Biochemist: The target is a YbaB/EbfC family DNA-binding protein from Microbacteriaceae.

Target sequence: MFTDADEAIARVEDDVRRAQGRAQRMSRLQEAAAAARGVGRGREVVVQVDQTGELVDLRIADAALSRGGAGVARLVLESMRMARTDLRRNLLAAASEILGDDDPVLGGLRAQLEADATAR

Starting minibinder: MEEIREALAELDRLLEELAGFPGFSEEDKESFRASRQRIEEILERAPDSEEERASAEEKLLRAVDELESILRALRDFLEELARIA

Structural biologist: All the structures and binding outcomes here are computed predictions rather than measurements.

Biochemist: What do Ser35→Asp and Arg45→Glu do to the binder?

Structural biologist: This step is predicted to be deleterious, so the start remains the baseline. Ser35, in helix 2, hydrogen-bonds to the target's Asp15. Aspartate loses that bond and puts two negative charges close together, a likely cost. Position 45 only grazes the target either way. Binder Glu66 and Leu67 also lose contacts.

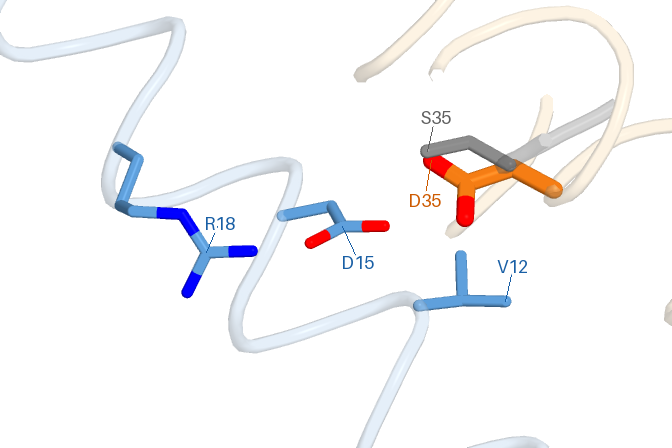
Ser35→Asp near target Val12, Asp15 and Arg18, with the old side chain gray, the new one orange and target residues blue. The close-ups each come from a single predicted structure, whose polar contacts are dashed; the text counts only contacts that most of the models share.

Biochemist: And Ala56→Ile with Ala73→Lys?

Structural biologist: The pair is predicted to be beneficial and joins the baseline. In helix 3, Ala56 hardly reaches the target's Ile9, whereas the larger isoleucine packs against it. That hydrophobic contact is the likelier cause, since position 73 has no lasting contact before or after.

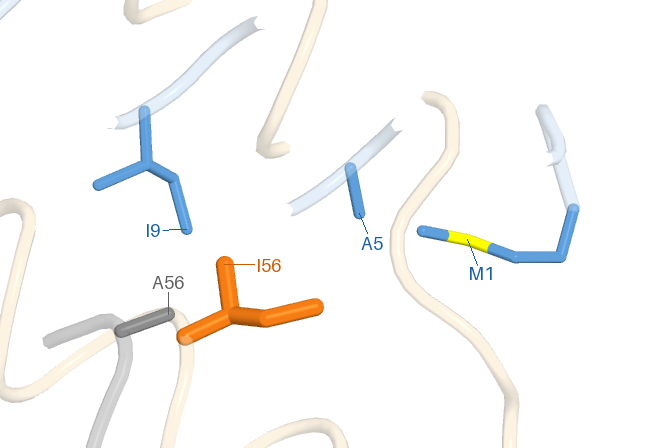
Ala56→Ile beside target Met1, Ala5 and Ile9.

Biochemist: How about Ser25→His and Pro47→Leu?

Structural biologist: These loop changes are predicted to be neutral and are not kept. Histidine retains serine's contact with target Pro104, hydrogen-bonds to its backbone and reaches Val105, but binder Phe77 loses target Gln30. Position 47 stays off the interface.

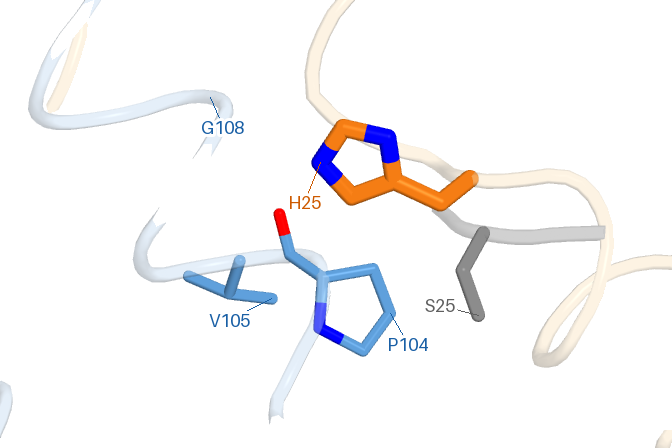
Ser25→His with target Pro104, Val105 and Gly108.

Biochemist: What about Phe77→Tyr and Leu81→Glu in helix 3?

Structural biologist: The predicted effect is neutral, leaving the baseline alone. Tyrosine keeps target Met26 and Gln30 while trading Leu29 for Ser27. Leucine and glutamate at 81 both merely brush the target, so there may be little packing to lose.

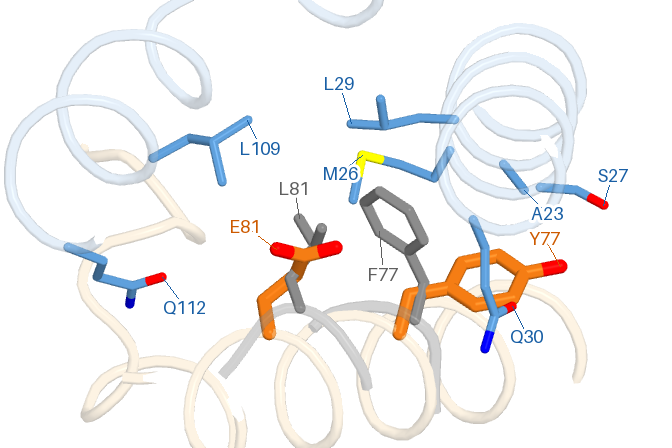
Phe77→Tyr and Leu81→Glu among target Met26, Ser27, Leu29, Gln30, Leu109 and Gln112.

Biochemist: Suppose we take Ile42→Trp with Pro47→Tyr.

Structural biologist: That is predicted to be strongly deleterious, and both are dropped. Ile42, in helix 2, rests on target Ala8 and Ile9. Tryptophan leaves Ile9 for Asp4 and Ala5, and the whole binder shifts. With position 47 still making no contact, I suspect the ring is too bulky here.

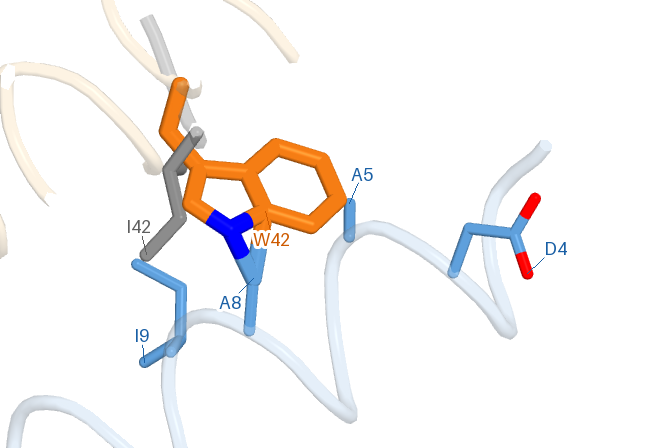
Ile42→Trp near target Asp4, Ala5, Ala8 and Ile9, with the old binder laid onto the new pose.

Biochemist: Where do Glu80→Lys and Leu81→Met take us?

Structural biologist: To a new baseline, as they are predicted to be beneficial. Both original residues, late in helix 3, only skim the target. Lys80 now lies against target Gln30, which binder Phe77 releases. Met81 packs on target Leu29, Ala33 and Leu109, and its backbone hydrogen-bonds to Gln112. Flexible methionine may fit that nonpolar patch better, though either change could contribute.

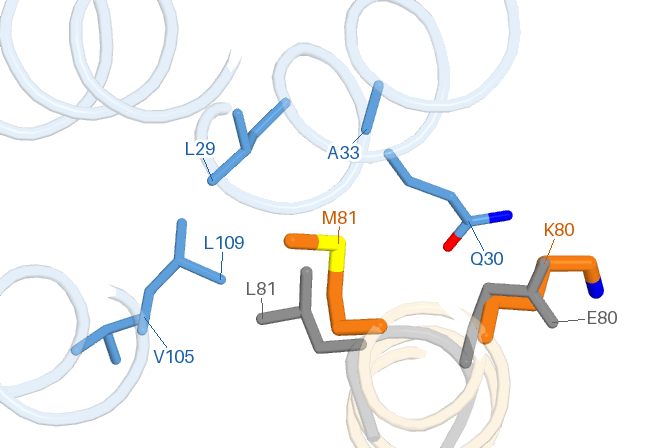
Glu80→Lys and Leu81→Met with target Leu29, Gln30, Ala33, Val105 and Leu109.

Biochemist: Next, Gly23→Ser and Ser31→Arg?

Structural biologist: They are predicted to be neutral, so neither stays. The new loop serine just grazes target Val105, and position 31 in helix 2 holds no steady contact with either side chain.

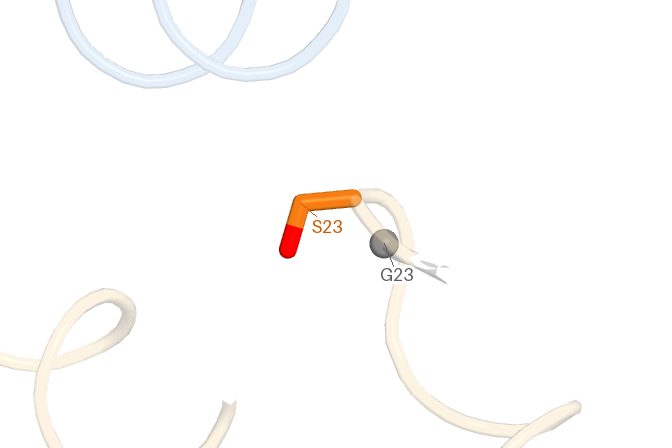
Gly23→Ser, with no target residue close enough to be drawn.

Biochemist: And Ser31→Arg with Glu52→Arg?

Structural biologist: This combination is predicted to be deleterious and is set aside. Neither position engages the target before or after, so contacts don't explain it. Arg31 was tolerated in the previous step, which points tentatively to the charge reversal at 52 in helix 3.

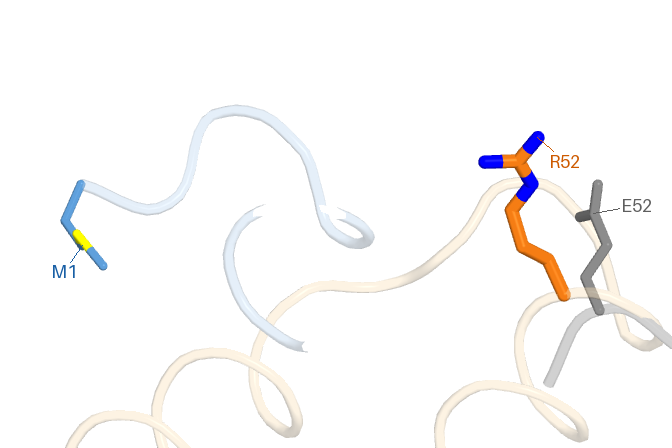
Glu52→Arg near target Met1.

Biochemist: What happens with Ile39→Asn and Arg83→Met?

Structural biologist: The prediction is again deleterious, and the baseline holds. Asparagine in helix 2 still meets target Val12, but a polar amide probably suits that greasy side chain less than isoleucine does. Position 83 loses its faint touch on target Thr52, and binder Met81 loses Leu29, Ala33 and its bond to Gln112.

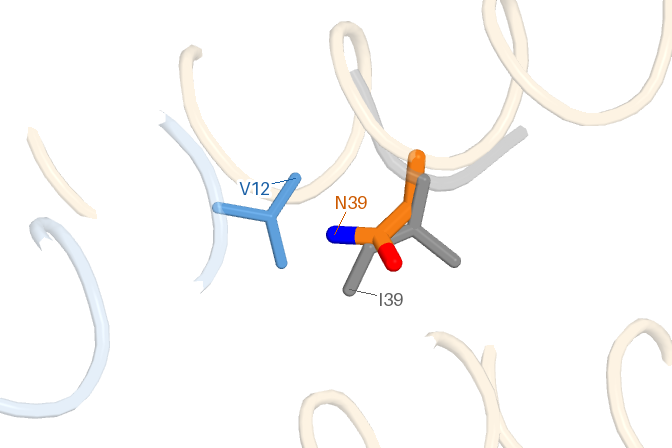
Ile39→Asn against target Val12.

Biochemist: How do Ile42→Lys and Glu66→Asp fare?

Structural biologist: Together they are predicted to be neutral and are not adopted. Lysine keeps target Ala8 and swaps Ile9 for Asp4. The shorter Asp66 still touches target Val16 but loses the hydrogen bond to Gln20. Binder Asp28 gives up its salt bridge to target Arg22, while new packing by binder Leu11, Leu18 and Phe24 may compensate.

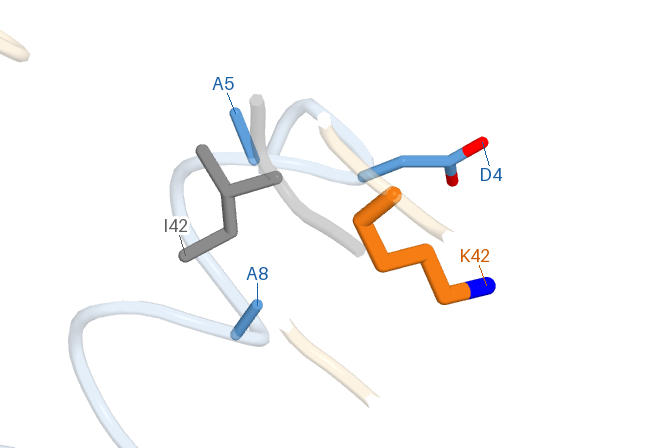
Ile42→Lys near target Asp4, Ala5 and Ala8, with the old binder laid onto the new pose.

Biochemist: What of Ala63→Leu and Leu74→Met?

Structural biologist: These helix 3 changes are predicted to be beneficial, and both are carried forward. Ala63 scarcely reaches the target, while leucine packs on its Val12 and Glu13. Met74 keeps target Met26 and adds Arg22. Both plausibly fill space along the target's helix, and their shares can't be separated.

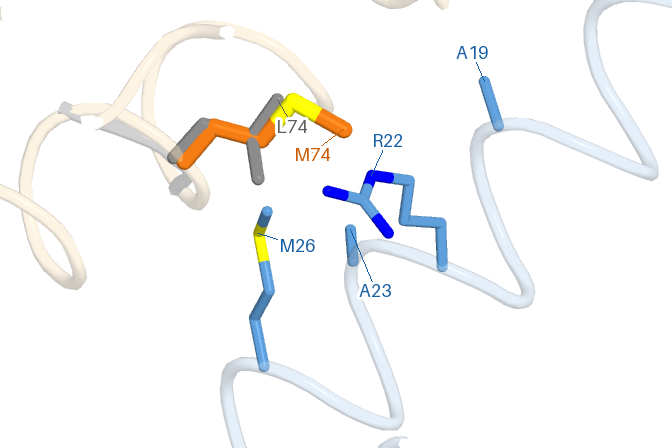
Leu74→Met with target Ala19, Arg22, Ala23 and Met26.

Biochemist: Now Asp28→Tyr with Ile42→Trp?

Structural biologist: The step is predicted to be deleterious and is discarded. Tyr28, in helix 2, packs on target Arg22, Met26, Pro104 and Val105 and hydrogen-bonds to Asp103, but forfeits the salt bridge to Arg22. Trp42 leaves target Ala8 and Ile9 for Ala5. Tryptophan is again suspect, though the lost charge pair may matter too.

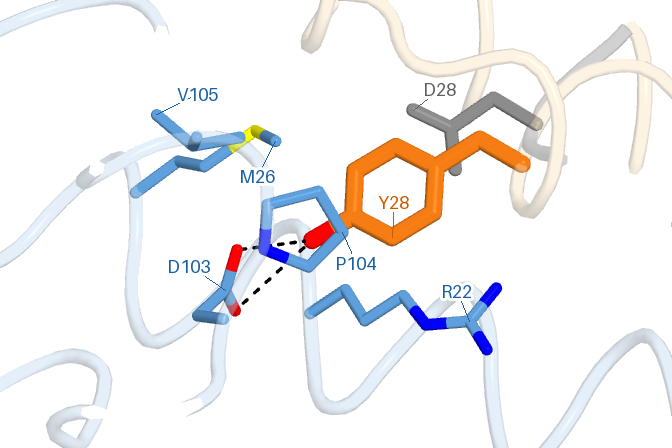
Asp28→Tyr among target Arg22, Met26, Asp103, Pro104 and Val105.

Biochemist: Does Gly23→Ser with Ala82→Arg alter anything?

Structural biologist: It is predicted to be neutral, so the baseline stands. Old and new residues alike only brush the target, position 23 at Val105 and position 82 at Gln112.

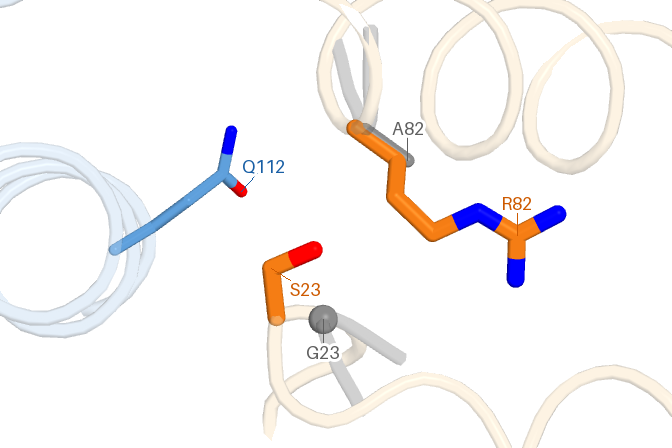
Ala82→Arg and Gly23→Ser, with target Gln112.

Biochemist: And Ser31→Arg alongside Ala82→Arg?

Structural biologist: Also neutral by prediction, and not retained. Residue 82 gains a backbone hydrogen bond to target Gln112, while Arg31 comes near the like-charged target Arg18. The effects may cancel, or both may be small.

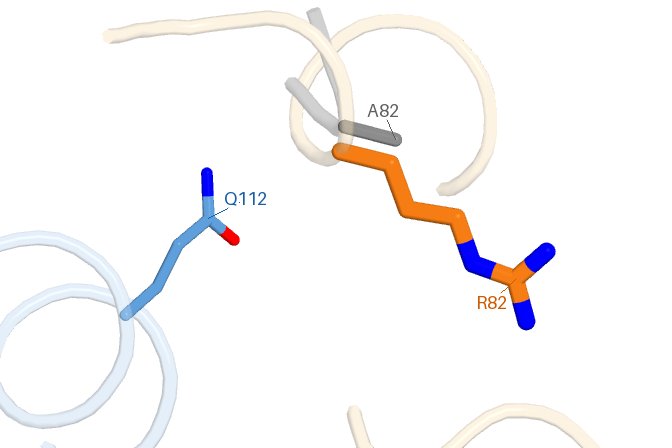
Ala82→Arg beside target Gln112.

Biochemist: What about Ile39→Leu and Ala85→His?

Structural biologist: Those are predicted to be deleterious and are left out. Leucine loosens the contact with target Val12, suggesting that shape matters at 39 as well as hydrophobicity. At the binder's tail, histidine keeps target Thr52 but loses the backbone hydrogen bond to Gln51. Binder Asp28 also loses its salt bridge, so the cause is uncertain.

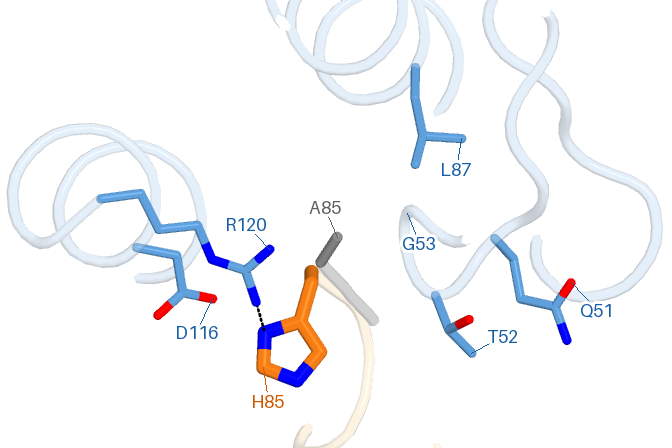
Ala85→His near target Gln51, Thr52, Gly53, Leu87, Asp116 and Arg120.

Biochemist: And Gly23→Ser with Ser55→Arg?

Structural biologist: They are predicted to be neutral, and the baseline is unchanged. Position 23 still only grazes target Val105. Unlike serine, Arg55 in helix 3 reaches the target, forming a salt bridge with Asp6, but a pair at the edge may gain little against water.

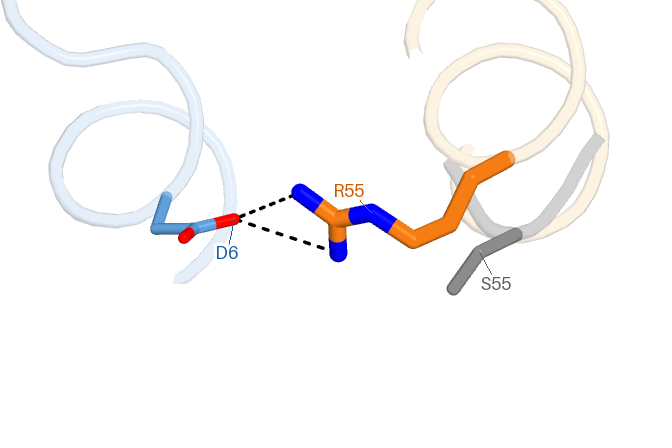
Ser55→Arg with target Asp6.

Biochemist: Which design comes out best overall?

Structural biologist: The one carrying Ala56→Ile, Ala63→Leu, Ala73→Lys, Leu74→Met, Glu80→Lys and Leu81→Met. It is predicted to bind far better than the start, with a confidently modelled interface.

Its sequence: MEEIREALAELDRLLEELAGFPGFSEEDKESFRASRQRIEEILERAPDSEEERASIEEKLLRLVDELESILRKMRDFLEKMARIA

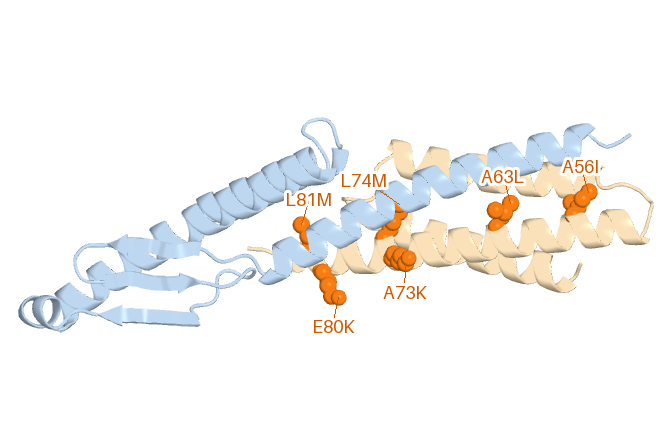
The whole final complex, with the target pale blue, the binder pale orange and side chains that differ from the start as orange spheres.

Biochemist: So what does this target want from a binder?

Structural biologist: The predictions favor nonpolar side chains along the target's helical face from Ala8 to Ala33. Binder helix 3 supplies Ile56 against Ile9, Leu63 against Val12, Leu67 and Ile70 against Val16 and Ala19, and Met74, Phe77 and Met81 across Met26, Leu29 and Ala33, with Lys80 on Gln30. Helix 2 adds Phe32, Ile39 and Ile42, while the tail's Ile84 covers target Leu91.

Alongside that packing, the favored design pairs binder Asp28 with target Arg22, Ser35 and Arg38 with Asp15, and Glu66 with Gln20, although the bonds from 28 and 66 can be lost without a net predicted cost. Because the changes come in pairs, the warnings are inferences: avoid an acid at 35, tryptophan at 42, asparagine or leucine at 39, and possibly arginine at 52. Extra polar contacts at the edges bring no predicted gain here, so the predictions favor first extending hydrophobic side chains that fall just short of the target.